Target, the DUF465 domain-containing protein from Polyangiaceae (possibly one domain of it): MKQQVLSPRAFASIDTQEKLTLAEARHRELDARLQELGRRTYMTPDEQVEVVDLKKRKLLAKDEITSLRRNLAS

Starting binder, a nanobody, numbered sequentially along the chain shown: QVQLQESGGGLVQSGGSLRLSCAASRNIRDIVIMGWYRQAPGNQRELVASITNALTIRYVDSVKGRFTISRDIAENTVYLQMNSLNPEDTAVYYCKGSKVTTRGTIDYWGKGTQVTVSS

A model of the two together, with the target as the first chain:
Amino acid sequence: MKQQVLSPRAFASIDTQEKLTLAEARHRELDARLQELGRRTYMTPDEQVEVVDLKKRKLLAKDEITSLRRNLAS
Amino acid sequence: QVQLQESGGGLVQSGGSLRLSCAASRNIRDIVIMGWYRQAPGNQRELVASITNALTIRYVDSVKGRFTISRDIAENTVYLQMNSLNPEDTAVYYCKGSKVTTRGTIDYWGKGTQVTVSS
Repeated sequence: MKQQVLSPRAFASIDTQEKLTLAEARHRELDARLQELGRRTYMTPDEQVEVVDLKKRKLLAKDEITSLRRNLAS
Repeated sequence: QVQLQESGGGLVQSGGSLRLSCAASRNIRDIVIMGWYRQAPGNQRELVASITNALTIRYVDSVKGRFTISRDIAENTVYLQMNSLNPEDTAVYYCKGSKVTTRGTIDYWGKGTQVTVSS
């Protein structure tokens, strides 16, 4: 009896570890860009829109990190 | 345009050793993960080993204790020392590098180098 859809495999675990490393790196890149912009005295309207977008992407990356860490702990 | 170039493959007897190298054509500071993958005919490509720019290392269980990955960050080069080779290690070995931006991930692959382990 084989259940192909939900079978955990070594490749899935390694793929999850790689995804976690990349998500952690992306979160750091987003945070670094936000810190750079937060040090400016003036921001253009385009930069203000960028800050909002970066914050949303940082939150999504953080949620992804949390989900992937839980998957690896299982 | 970043290109990865593998070297060091070849034919070796069971129990032997090979050292693979993978160099980027340009120094790319943002390459977060470099690693080695392998693919035997009829099989899926599988991760062998990876190393991050913070020198965090991972190995697939079948190579632990036999293979060693290392990275020269200044030269943007990764190495794979393969010891105690057996015929099951026969495959094309590919180098991969992953760059991360605020918008996503960019993957770079080498052309591959053949490793053949005779019994």

Structures and outcomes alike are computed here, not measured, so real binding may turn out differently.

## Variant 1: position 105, CDR3

The starting design is the first current lead. What happens when the binder's threonine 105 to phenylalanine mutation puts a large aromatic ring where a small polar side chain sits?

Prediction: the mutation is computed to be unfavorable, and the lead stays unchanged. In the lead, Thr105 rests against the target's Leu22. With phenylalanine, the model settles on no reliable placement, so there are no new contacts to read. The ring's extra bulk may be hard to fit here.

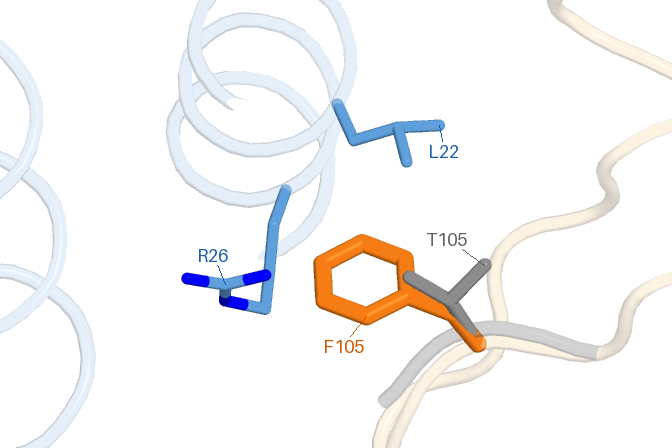
Close-up of threonine 105 to phenylalanine, the variant laid onto the earlier design's pose, with the old side chain in gray, the new one in orange and target residues Leu22 and Arg26 in blue. Dashes in these pictures mark polar contacts in a single prediction; the text follows the consensus of the predictions, so the two can differ.

## Variant 2: position 33, CDR1

Isoleucine 33 to valine trims a greasy side chain by one carbon. Does so small a cut matter?

Prediction: this variant is predicted to bind more weakly than the current lead, so isoleucine stays. Ile33 packs against the target's Thr21 and Leu22. The valine version has no dependable modelled pose, so its contacts cannot be compared. One plausible reading is that the shorter side chain fills this spot less well.

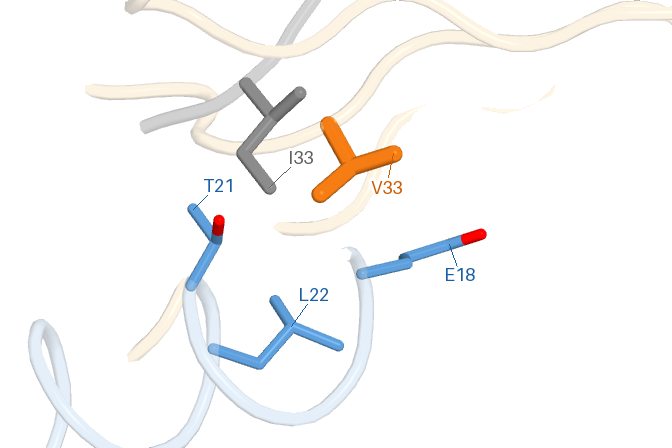
Close-up of isoleucine 33 to valine, with target residues Glu18, Thr21 and Leu22.

## Variant 3: position 58, CDR2

Arginine 58 to asparagine swaps a long, charged side chain for a short, neutral, polar one. How does the variant compare?

Prediction: the mutation is predicted to be neutral, and the lead keeps its arginine. Arg58 packs on the target's Gln17 and hydrogen-bonds to it. Asn58 keeps a hydrogen bond to Gln17 and packs on Ile14 instead. Elsewhere, Tyr37 loses its hydrogen bond to Glu18, Leu47 its packing on Ile14, and Thr105 its packing on Leu22. The retained polar link to Gln17 may help offset those losses.

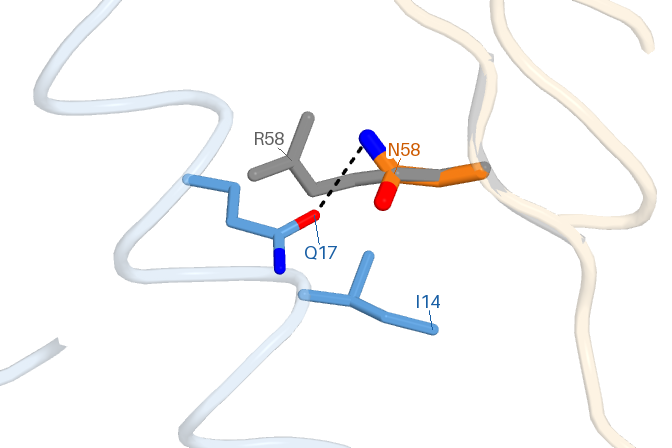
Close-up of arginine 58 to asparagine, the old binder laid onto the new pose, with target residues Ile14 and Gln17.

## Variant 4: positions 33 and 98, CDR1 and CDR3

Two mutations arrive together: isoleucine 33 to leucine, which reshapes a greasy side chain, and serine 98 to histidine, which enlarges a small polar one. What is their joint effect?

Prediction: the modelled interaction gets weaker, and neither mutation is kept. In the lead, Ile33 packs on the target's Thr21 and Leu22, and Ser98 also touches Leu22. The model gives no trustworthy position for the double variant. Since the two changes are never separated, neither can be blamed alone.

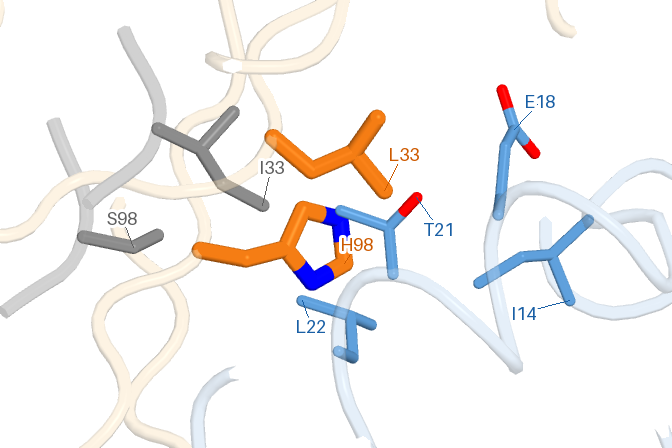
Close-up of isoleucine 33 to leucine and serine 98 to histidine, with target residues Ile14, Glu18, Thr21 and Leu22.

## Variant 5: position 105, CDR3

Threonine 105 to serine removes a methyl group but keeps the hydroxyl. Is the smaller side chain enough?

Prediction: there is essentially no predicted change, and threonine remains in the lead. Thr105 packs on the target's Leu22, while Ser105 makes only slight contact with it. That small loss of greasy contact seems to cost little, perhaps because the side chain stays small and polar.

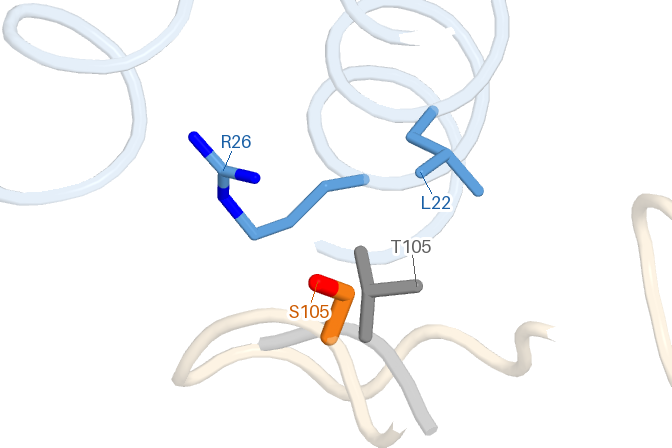
Close-up of threonine 105 to serine, with target residues Leu22 and Arg26.

## Variant 6: position 57, CDR2

Isoleucine 57 to alanine cuts a bulky greasy side chain down to a single methyl. What follows?

Prediction: the variant is predicted to bind more tightly, and alanine 57 is carried forward in the new current lead. Neither side chain has a lasting contact with the target, and the only listed change is a loss: Tyr37 no longer hydrogen-bonds to Glu18. The contacts therefore do not explain the gain.

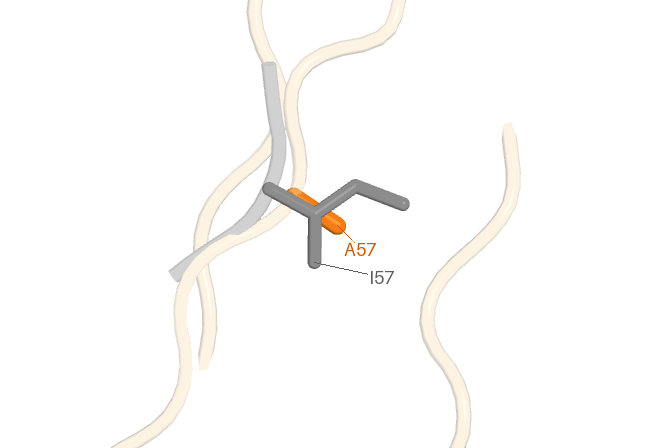
Close-up of isoleucine 57 to alanine, the old binder laid onto the new pose, with no target residue close enough to be drawn.

## Variant 7: position 58, CDR2

Arginine 58 to tyrosine replaces a flexible charged side chain with an aromatic ring bearing a hydroxyl. Can it take over?

Prediction: the mutation is computed to be strongly unfavorable, and arginine stays. In the current lead, Arg58 packs on the target's Ile14 and Gln17 and hydrogen-bonds to Gln17. The model finds no reliable pose for the tyrosine version. A rigid, uncharged ring may be a poor stand-in for arginine's long, charged chain.

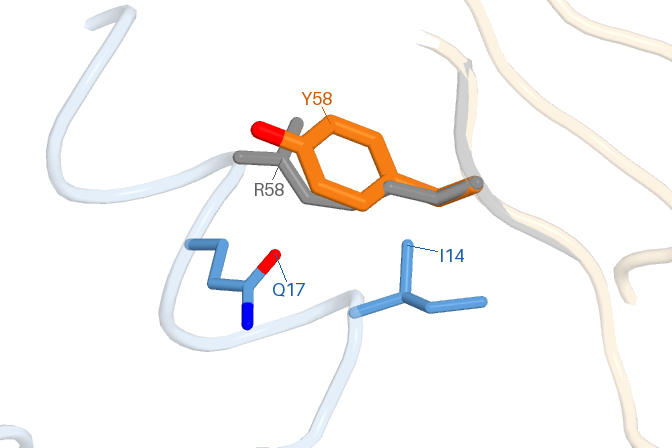
Close-up of arginine 58 to tyrosine, the variant laid onto the earlier design's pose, with target residues Ile14 and Gln17.

## Variant 8: position 101, CDR3

Threonine 101 to isoleucine trades a hydroxyl for a larger, wholly greasy side chain. Better or worse?

Prediction: the mutation is predicted to be deleterious and is dropped. Thr101 only grazes the target's Arg26 and Glu29, and Ile101 has no steady contact at all. Other contacts go too: Val32 with Leu22, and the hydrogen bonds from Ser50 to Glu18 and Arg58 to Gln17. A greasy side chain probably suits these charged neighbors less well.

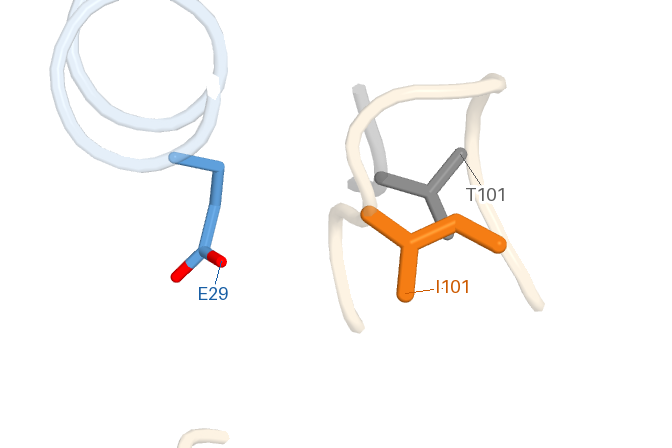
Close-up of threonine 101 to isoleucine, with target residue Glu29.

## Variant 9: position 101, CDR3

Threonine 101 to valine keeps nearly the same size and shape but loses the hydroxyl. Does that polar group count?

Prediction: valine weakens the modelled interaction, so the lead keeps threonine. The light touches of Thr101 on the target's Arg26 and Glu29 have no counterpart to compare, because the variant's pose is unreliable. With size almost unchanged, lost polarity is the likelier reason.

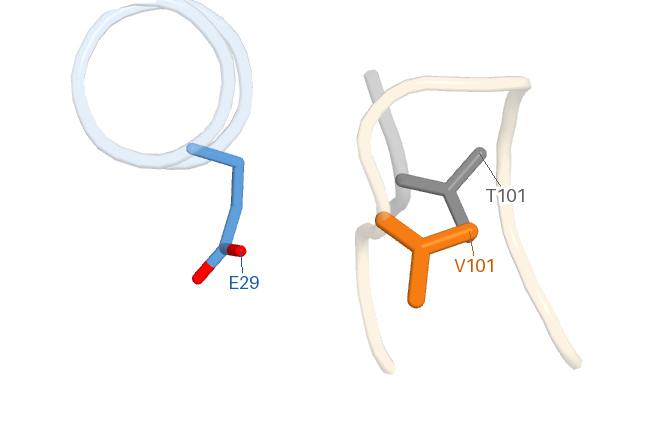
Close-up of threonine 101 to valine, with target residue Glu29.

## Variant 10: position 54, CDR2

Alanine 54 to serine adds one hydroxyl to a small side chain. Does the target notice?

Prediction: the variant is predicted to bind about as well as the current lead, which keeps alanine. Neither Ala54 nor Ser54 has a steady contact with the target, and no other contact changes. A small polar group away from the interface would be expected to matter little.

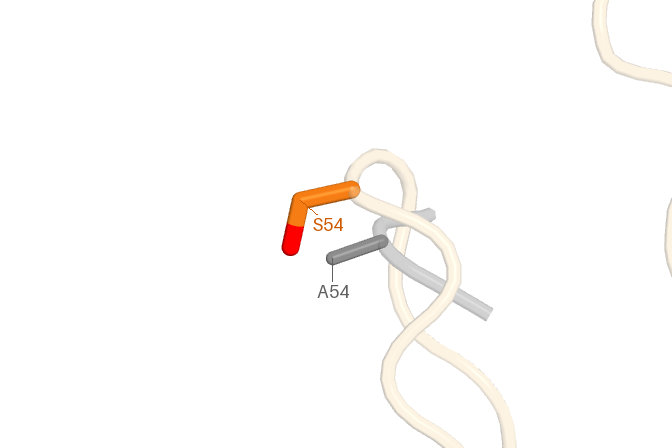
Close-up of alanine 54 to serine, with no target residue close enough to be drawn.

## Variant 11: position 58, CDR2

Arginine 58 to threonine offers a short side chain with a hydroxyl. Is that polar enough?

Prediction: it is computed to be unfavorable, and arginine stays in place. Thr58 still packs on the target's Ile14 but loses both the packing and the hydrogen bond to Gln17. Val60 gains packing on Ile14, while Val32 loses Leu22. Asparagine, which keeps the Gln17 hydrogen bond, came out neutral here, so losing that bond may be what hurts.

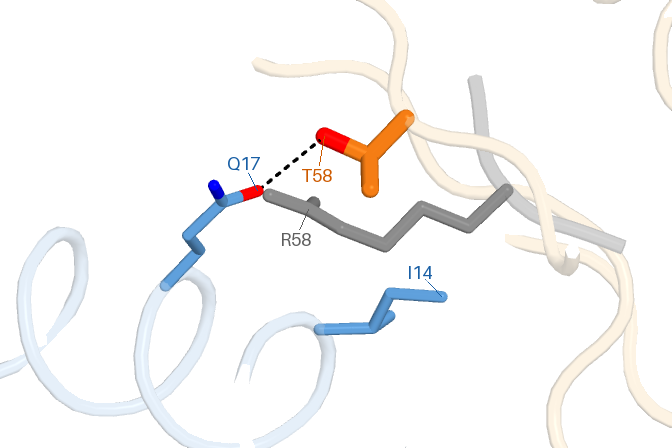
Close-up of arginine 58 to threonine, with target residues Ile14 and Gln17.

## Variant 12: position 100, CDR3

Valine 100 to glutamate puts a negative charge where a greasy side chain sits. How does it fare?

Prediction: the mutation is predicted to be neutral, and valine remains. Glu100 keeps Val100's packing on the target's Leu22, Ala25 and Arg26, and adds a salt bridge with Arg26. Elsewhere, Asp30 now sits near the like-charged Glu29, while Arg103 is no longer close to Arg57. Val32 and Thr52 gain packing on Thr21, though Val32 loses Leu22. The new charge pair may simply be offset by the cost of burying a charge.

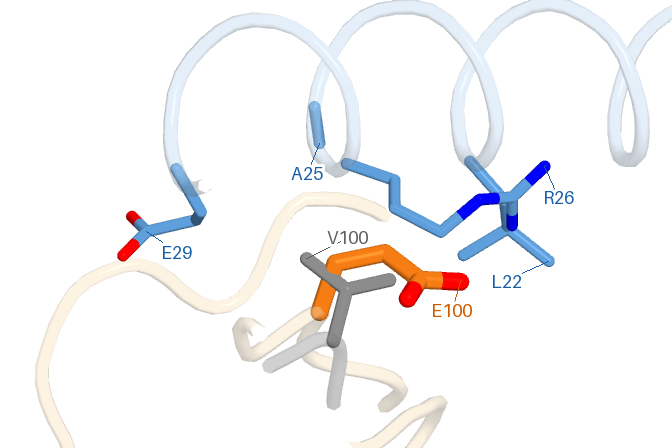
Close-up of valine 100 to glutamate, with target residues Leu22, Ala25, Arg26 and Glu29.

## Variant 13: positions 54 and 104, CDR2 and CDR3

Alanine 54 to glycine and glycine 104 to serine come together, one removing a methyl and the other adding a small polar side chain. What does the pair do?

Prediction: the modelled interaction gets stronger, and both mutations enter the new current lead. Position 54 still has no steady target contact, and position 104 still only brushes Arg26. The gains lie elsewhere: Leu47 packs on Glu18, and Arg58 forms a salt bridge with Glu18 and a hydrogen bond to the backbone of Gln17. Val32 loses Leu22. Which mutation helps is unresolved.

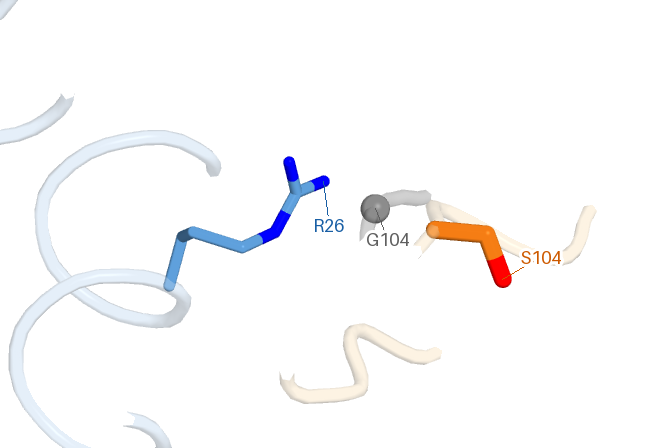
Close-up of glycine 104 to serine, with target residue Arg26.

## Variant 14: position 105, CDR3

Threonine 105 to asparagine keeps the position polar but brings in a larger amide. Is polarity sufficient?

Prediction: the variant is predicted to bind more weakly, and threonine stays. Both Thr105 and Asn105 hydrogen-bond to the target's Arg26, so that bond does not separate them. The variant does lose Leu47's packing on Glu18 and Arg58's links to Glu18 and the Gln17 backbone. Small size may matter here as well as polarity, since serine was neutral.

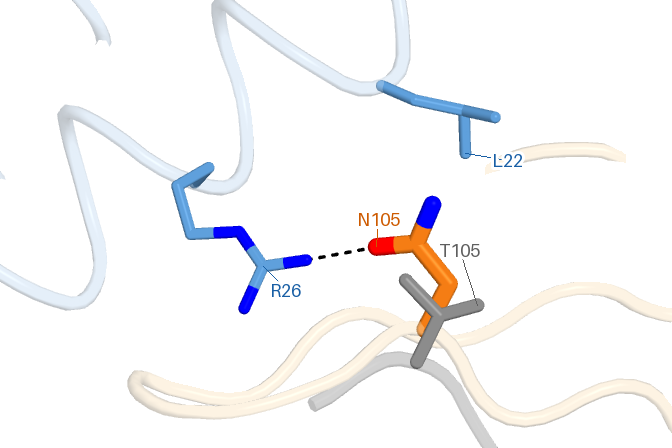
Close-up of threonine 105 to asparagine, with target residues Leu22 and Arg26.

## Variant 15: position 58, CDR2

Arginine 58 to isoleucine leaves a greasy side chain with no polar group. Can packing alone do the job?

Prediction: the modelled interaction gets much weaker, and the lead keeps arginine. Ile58 still packs on the target's Ile14 and Gln17. Gone are Arg58's salt bridge with Glu18 and its hydrogen bonds to Thr21 and the Gln17 backbone, along with Leu47's packing on Glu18. Greasy contact seems unable to replace those polar links.

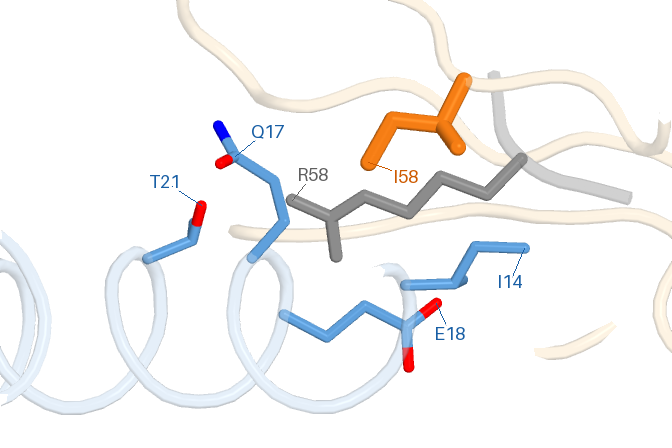
Close-up of arginine 58 to isoleucine, with target residues Ile14, Gln17, Glu18 and Thr21.

## Variant 16: position 50, CDR2

Serine 50 to lysine adds a long, positively charged side chain near a negatively charged part of the target. Does the charge pay off?

Prediction: the mutation is predicted to be deleterious, so serine stays. Lys50 replaces Ser50's hydrogen bond to Glu18 with a salt bridge, and packs on Ile14 and Glu18. Val32 and Thr52 also gain Thr21. Against this, Arg58 loses its links to Glu18 and the Gln17 backbone, Leu47 loses Glu18, and Asp30 nears Glu29. Two positive side chains may be competing for Glu18.

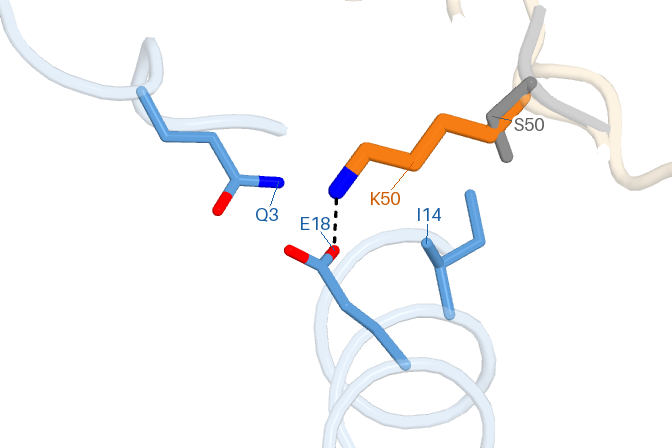
Close-up of serine 50 to lysine, the old binder laid onto the new pose, with target residues Gln3, Ile14 and Glu18.

## Variant 17: position 33, CDR1

Isoleucine 33 to tyrosine swaps a compact greasy side chain for a large ring with a hydroxyl. Does the site accept it?

Prediction: it is computed to be highly unfavorable and is not kept. Ile33 packs on the target's Glu18, Thr21 and Leu22, but Tyr33 holds only Glu18. Lys96 gains a salt bridge with Glu18, while Ser50 loses its hydrogen bond there, Leu47 its packing there, and Arg58 its packing on Ile14. The ring is probably too large for this spot.

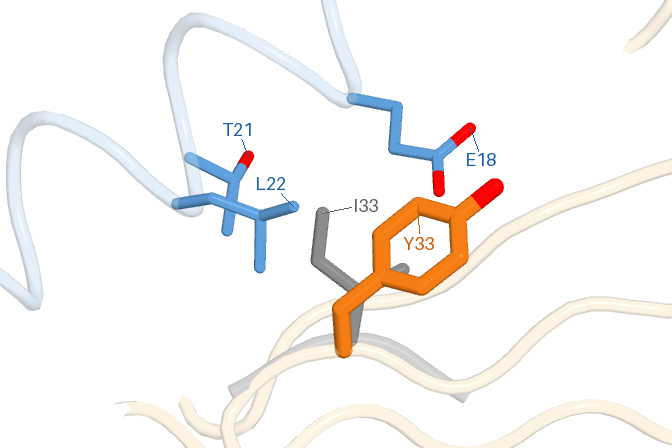
Close-up of isoleucine 33 to tyrosine, the old binder laid onto the new pose, with target residues Glu18, Thr21 and Leu22.

## Variant 18: position 50, CDR2

Serine 50 to glutamine lengthens the side chain while keeping it polar and neutral. How does this compare with serine?

Prediction: the mutation is predicted to be beneficial, and glutamine 50 joins the lead. Gln50 keeps the hydrogen bond to the target's Glu18. The variant loses Leu47's packing on Glu18 and Arg58's links to Glu18 and the Gln17 backbone, just as the lysine variant did, so those losses alone cannot explain lysine's poor showing. Neutral polarity may suit this position better than positive charge.

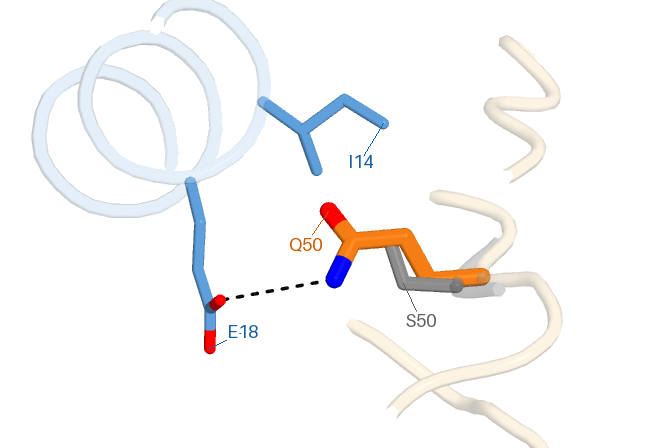
Close-up of serine 50 to glutamine, with target residues Ile14 and Glu18.

## The overall best

The last lead is the best design overall, and is predicted to bind much more tightly than the start. It carries alanine 57, glycine 54, serine 104 and glutamine 50.

Final binder: QVQLQESGGGLVQSGGSLRLSCAASRNIRDIVIMGWYRQAPGNQRELVAQITNGLTARYVDSVKGRFTISRDIAENTVYLQMNSLNPEDTAVYYCKGSKVTTRSTIDYWGKGTQVTVSS

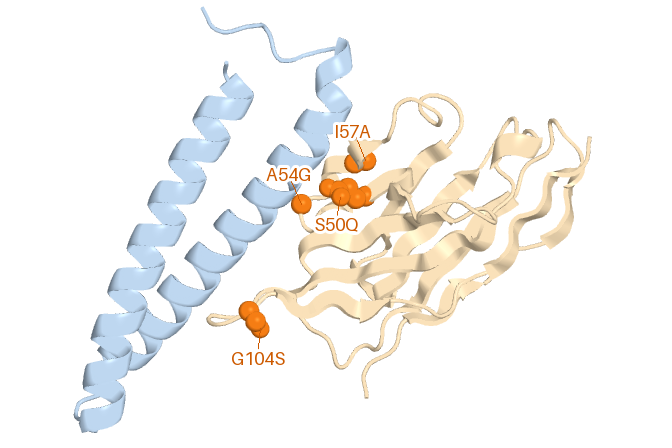
The whole final complex, target in pale blue and binder in pale orange, with the side chains that differ from the start as orange spheres.

## What this target wants from a binder

The predictions favor isoleucine at position 33, against the target's Thr21 and Leu22; valine and tyrosine both weaken it. At 58 they favor a side chain that keeps a polar link to Gln17: arginine or asparagine, not threonine, isoleucine or tyrosine. Position 50 favors neutral, polar glutamine facing Glu18, over lysine. Position 105 favors small and polar, threonine or serine, and 101 favors threonine over greasy replacements. Position 100, beside Leu22, Ala25 and Arg26, tolerates valine or glutamate.

Away from direct contact, alanine at 57 is favored for reasons the contacts do not show, and glycine 54 with serine 104 helps only as a tested pair. Thr102, packed on Glu29, Leu30 and Leu54, was never varied, so its importance remains a guess. The broad caution is to avoid bulky rings at 33, 58 and 105, and not to assume that an added salt bridge improves predicted binding.